# Fitting a minibinder to the loops of a MaoC family dehydratase

A phenylalanine set between a proline and a lysine marks out a surface loop of the target, a MaoC family dehydratase from Chryseobacterium. A helical minibinder of 88 residues is modelled across this loop and its neighbours. All the structures and binding outcomes here are computed predictions, and none has been measured.

Target sequence: MITINSFDEYSSFVGKIIGTSDWHLVDQEQINKFAEATLDYQWIHVDKQKAESEGPFKSTIAHGYLLISLIPYLWKQIADVRNVKMEINYGIENFKFGQAVPVNSLIKLQATIKSVNNLKGTVKVIVEAKLFIKDYAKPAYVGDVVFLYHFI

Starting binder: MTKEEKTKKLIKALKQSIQSVFMIAPDFLDEDEREVYDLLKEQHDAKKIDLKKLKKIAKKAKKVFKEDKIIVEYQDEAIELIDELLAQ

That phenylalanine is target F57, and its loop faces binder helices 1 and 4. The binder loop after helix 1 lies against target G98 and P139, while the approach to helix 4 meets target D135 to A137. Each mutant is compared with its parent, the best design so far.

## M to E at position 23, I to F at 24, D to F at 68, Y to R at 74

This mutant ranks far worse and cannot be placed reliably on the target. Binder M23, in helix 1, had nestled against target P56, F57 and A100. A carboxylate probably suits that nonpolar patch poorly, though the other mutations also alter contact residues.

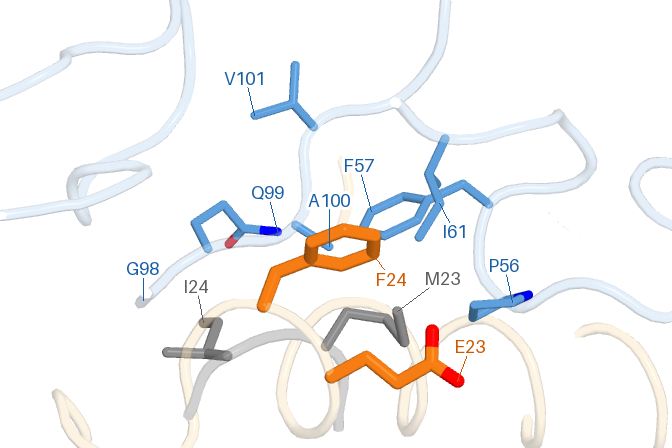
I to F at 24 and M to E at 23, overlaid on the parent's pose, with old side chains gray, new ones orange and target residues, including P56, F57 and A100, blue. Here and below, any dashes link polar atoms that lie close in one sampled model; some don't hold up in repeat predictions, and the text doesn't count them.

## I to V at position 24, A to G at 25, E to L at 33

Predicted affinity falls steeply, and no dependable pose emerges. Leucine cannot keep the salt bridge from binder E33, in helix 2, to target K138. Glycine may also loosen the loop where binder A25 made a backbone hydrogen bond with target G98.

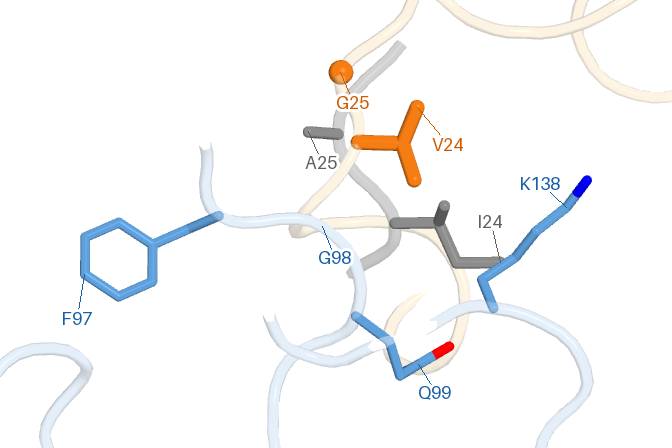
I to V at 24 and A to G at 25, on the parent's pose near target G98 and K138.

## Q to M at position 19, F to D at 28, I to V at 70

The modelled interface deteriorates badly, leaving the docking uncertain. Binder F28 had reached from its loop to target K96, F97, G98, P139 and V142. Trading that broad ring for a small charged group is the likeliest cause.

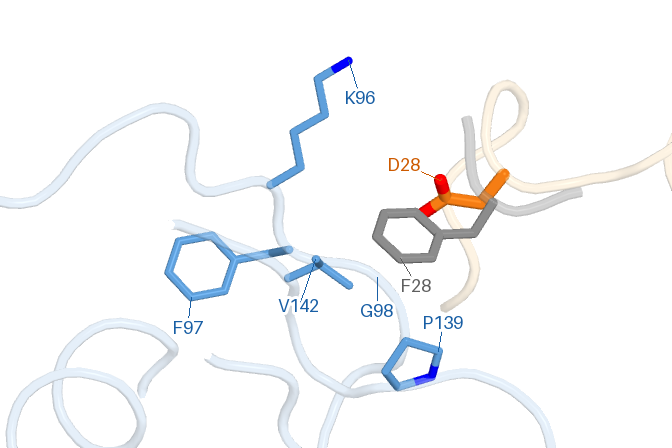
F to D at 28, on the parent's pose among target F97, P139 and V142.

## M to F at position 23, D to S at 68, E to G at 77

The mutant underperforms in silico, with no trustworthy placement. Glycine removes the salt bridge from binder E77 to target K58 and may weaken helix 4. At binder position 23, a rigid ring may fit less easily than flexible methionine.

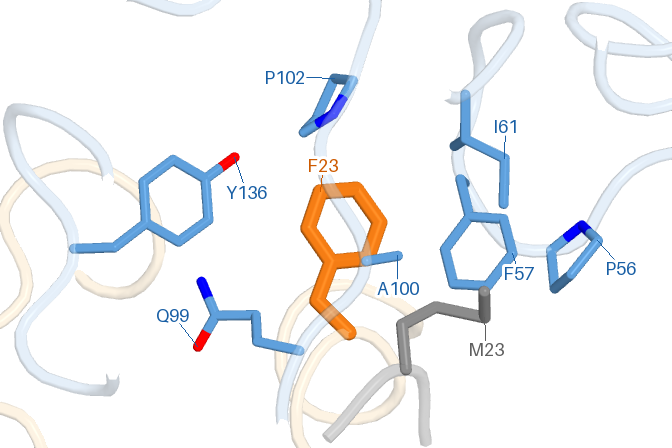
M to F at 23 beside target P56, F57 and A100.

## Q to E at position 16, Q to Y at 19, S to M at 20, M to V at 23

Together these helix 1 mutations are predicted to be strongly deleterious, and the pose is unresolved. Binder Q16 had hydrogen bonded to the backbone of target E52, S53 and G55. Glutamate cannot donate to backbone carbonyls, which may contribute.

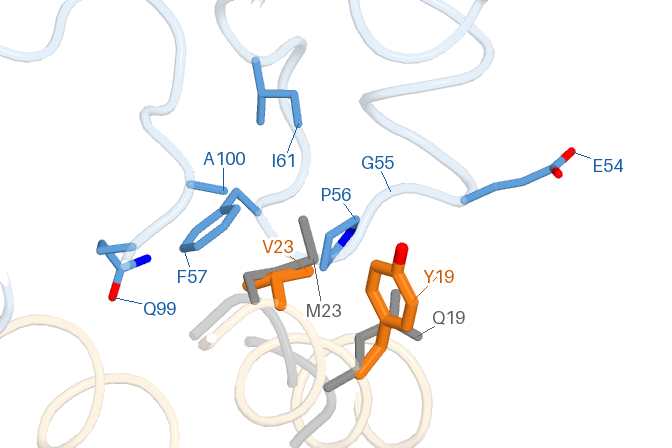
M to V at 23 and Q to Y at 19, on the parent's pose by target P56 and F57.

## F to A at position 28, E to K at 33, E to S at 67, I to M at 70

This combination ranks far below the parent and yields no convincing complex. Alanine strips away the binder's F28 ring, and lysine puts a positive charge where binder E33 paired with target K138. Either could plausibly unseat the binder.

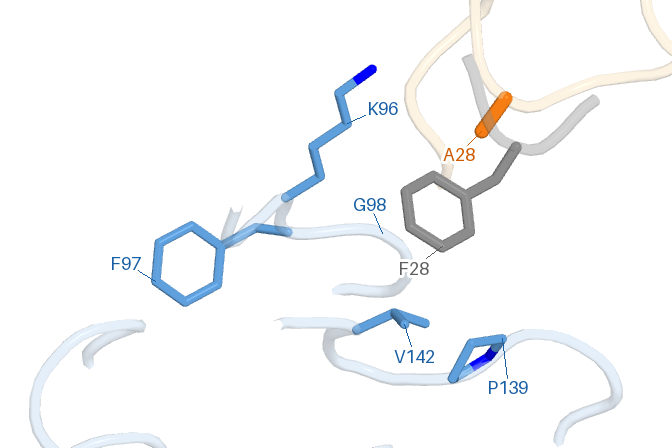
F to A at 28, on the parent's pose facing target F97, P139 and V142.

## S to E at position 17, Q to R at 19, I to Y at 24, E to D at 33

Predicted affinity drops sharply, and the binder's position becomes doubtful. Binder I24 and E33 both engaged target K138, so a bulkier ring and a shorter acid might disturb that arrangement. Arginine also brings charge where binder Q19 lay against target P56.

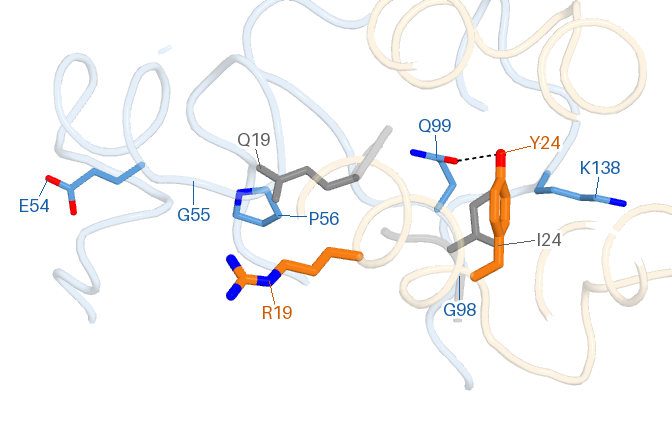
I to Y at 24 and Q to R at 19 near target P56 and K138.

## A to D at position 13, S to N at 17, Q to M at 19, Y to F at 74

The modelled interface improves, and this mutant becomes the parent. Binder F74 gives up tyrosine's hydrogen bond to the target F57 backbone and instead rests against target F57 and K58. Binder M19 keeps the contact with target P56, and the unchanged binder S20 now settles against F57.

Binder D13 has no persistent contact and N17 only grazes target K58, so better nonpolar packing seems the likely explanation, though no mutation is isolated. The same M19 appeared alongside aspartate at 28, suggesting that its companions caused that earlier loss.

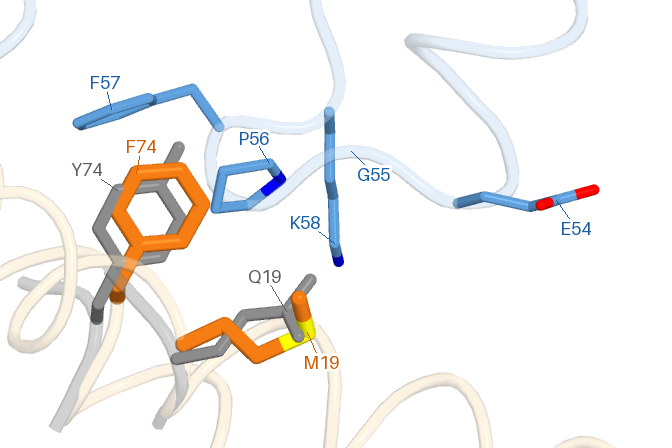
Q to M at 19 and Y to F at 74 around target P56, F57 and K58.

## S to W at position 20, D to Y at 68, E to D at 77

Against the new parent, this mutant ranks far worse and lacks a credible pose. Tryptophan may be too large for the spot where binder S20 meets target F57. Tyrosine could likewise crowd target Y136, and the shorter acid at 77 may not reach target K58.

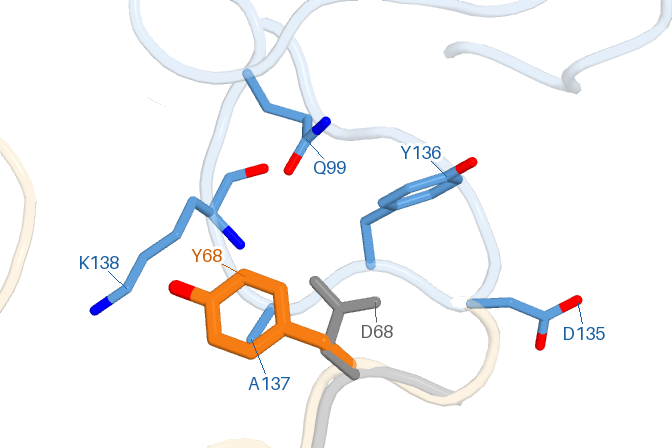
D to Y at 68, on the parent's pose beside target Y136 and A137.

## E to Y at position 33, E to D at 67, K to Y at 69, I to V at 70

The mutant underperforms heavily in silico, with its docking undetermined. Tyrosine at 33 forfeits the salt bridge to target K138. Binder K69 and I70 had both leaned on target D135, so the fit at the start of helix 4 may suffer too.

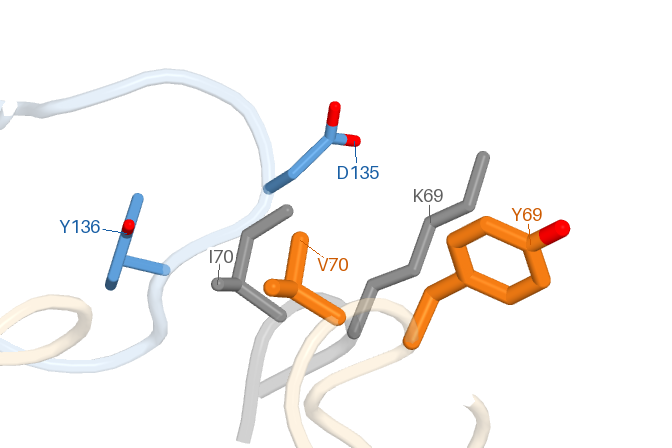
K to Y at 69 and I to V at 70, on the parent's pose by target D135 and Y136.

## Q to N at position 16, M to L at 23, F to E at 28, E to Y at 33

These mutations are predicted to be highly deleterious, and no reliable pose survives. The binder loses both its ring at 28 and its acid facing target K138. Those changes could mask any effect of the milder ones, such as asparagine's shorter reach toward the target backbone.

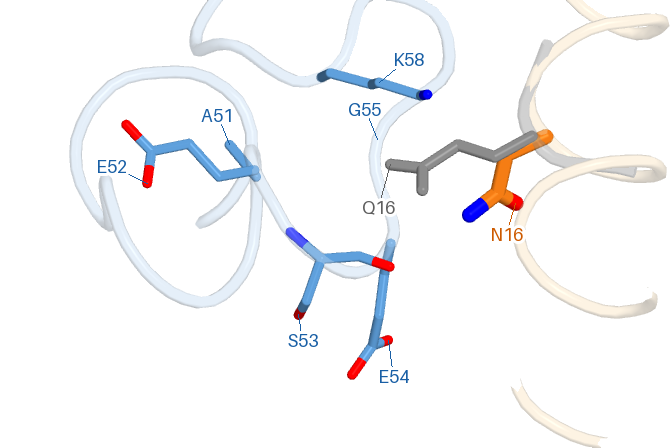
Q to N at 16, on the parent's pose near target E52, S53 and G55.

## A to T at position 58, I to P at 70, D to N at 83

Predicted affinity rises, and all three mutations pass into the parent. Binder P70 lies against target D135 and Y136 as isoleucine did, while binder T58 in helix 3 and N83 in helix 4 make no lasting contact. The contacts do not explain the gain. Proline often suits a helix's first turn and may steady helix 4.

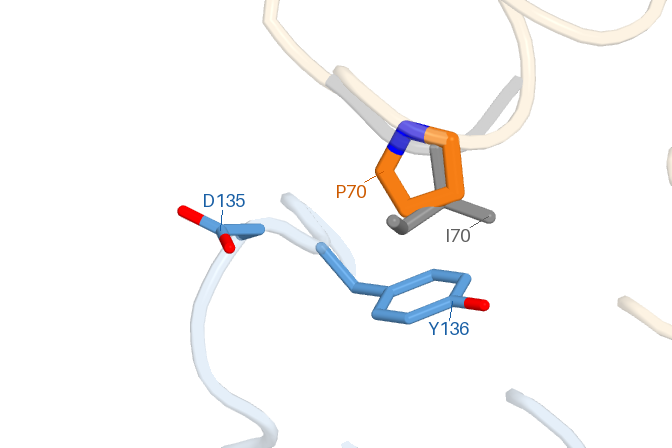
I to P at 70 against target D135 and Y136.

## K to D at position 12, D to V at 68, F to I at 74

The modelled interface deteriorates severely, and the placement is unreliable. Valine's side chain cannot replace the hydrogen bond from binder D68 to the target A137 backbone. Isoleucine may also cover target F57 and K58 less well than the binder's flat F74 ring.

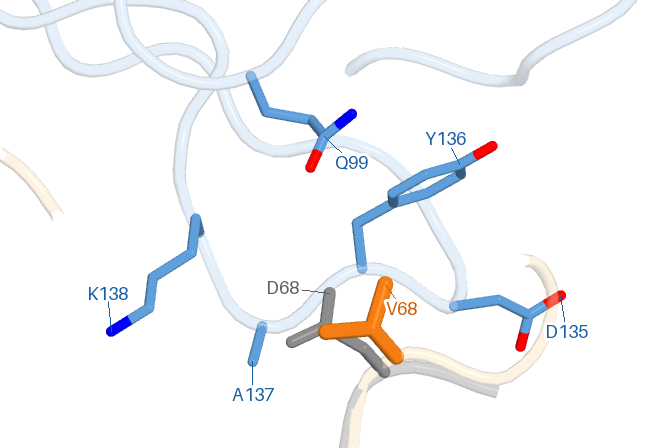
D to V at 68 near target Y136 and A137.

## Q to H at position 16, D to E at 27, F to Y at 28, F to L at 74

This mutant ranks far worse, although it still docks. Binder H16 hydrogen bonds to the backbone of target S53 and E54 instead of E52 and G55, and loses touch with K58. Binder L74 merely brushes target F57, and binder position 27 stays marginal to target K96. Binder Y28 gains hydrogen bonds to the backbone of target K96 and V142 but leaves F97. The new polar contacts apparently do not repay the lost packing.

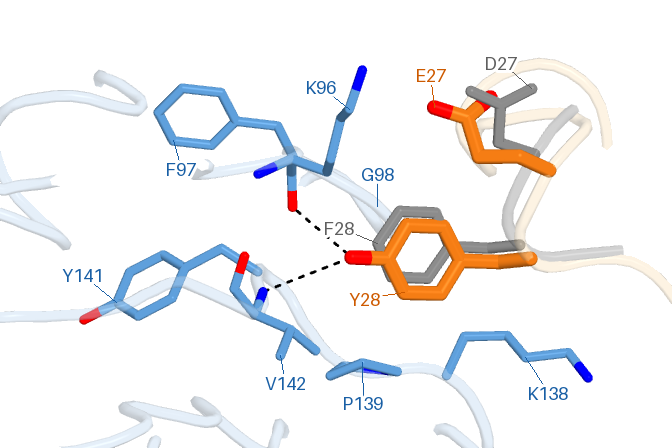
F to Y at 28 and D to E at 27 with target K96, F97 and V142.

## L to K at position 10, A to S at 25, K to E at 48, I to L at 49

This mutant outperforms the parent in silico and replaces it. Binder S25 preserves alanine's packing and backbone hydrogen bond with target G98, while the other mutated residues have no stable target contact. Elsewhere, binder D13 gains a salt bridge to target K58 and binder Q16 closes onto target G55, though binder F28 loses its backbone hydrogen bond to target K138. The benefit may therefore be indirect, through a reseating of helix 1.

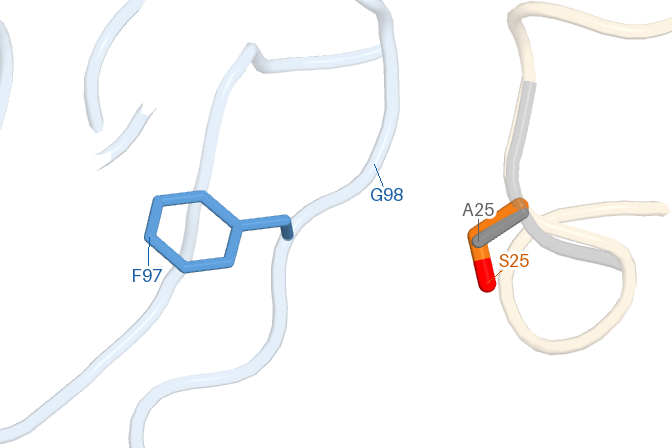
A to S at 25 beside target F97 and G98.

## F to M at position 28, D to T at 68, P to A at 70, F to Q at 74

Predicted affinity falls a long way. Binder M28 loses target F97, and binder Q74 trades ring packing for a hydrogen bond to the target P56 backbone. Binder T68 and A70 leave the target's D135 to A137 stretch for Q99 and F57 respectively, suggesting that helix 4 has slipped. A new salt bridge from binder D27 to target K96 does not rescue the mutant.

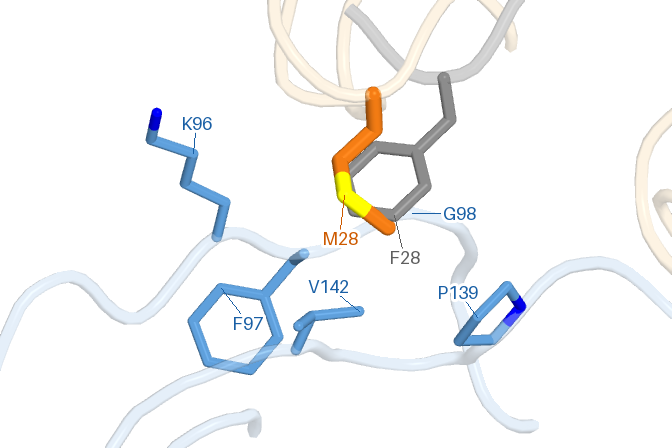
F to M at 28 among target K96, F97, P139 and V142.

## What the predictions favor

The best design comes from the mutant that introduces S25, and it ranks far better than the start, with a confidently predicted interface.

Final binder: MTKEEKTKKKIKDLKQNIMSVFMISPDFLDEDEREVYDLLKEQHDAKELDLKKLKKITKKAKKVFKEDKPIVEFQDEAIELINELLAQ

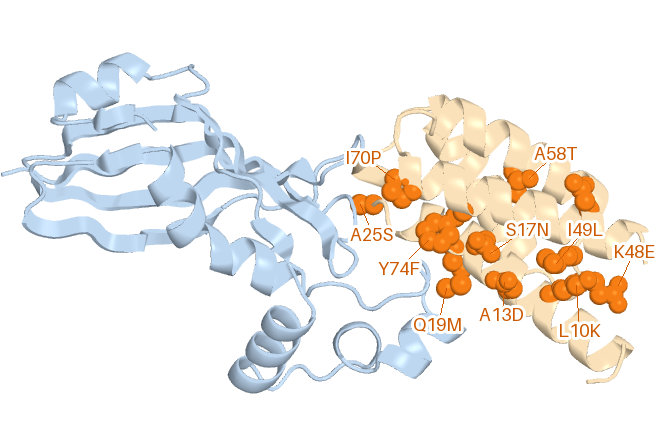
The final complex, with the target pale blue, the binder pale orange and side chains that differ from the start as orange spheres.

Because every mutant combines mutations, preferences at single positions are inferences. Around target P56 and F57, the predictions favor nonpolar cover from binder M19, M23 and F74, with a small S20 alongside. They favor acids facing the target's lysines, with binder D13 and E77 at target K58, and binder E33, accompanied by nonpolar I24, at target K138.

The modelled interface also draws on exposed target backbone, met by the side chains of binder Q16 and D68 and the main chain of binder S25 and K69. Binder F28 supplies a ring for target F97, P139 and V142, and binder P70 fits against target D135 and Y136. The predictions disfavor combinations that put charge at binder positions 23 or 28, add bulk at 20, remove the ring at 74, or replace Q16, F28, E33 or D68, even with close chemical relatives.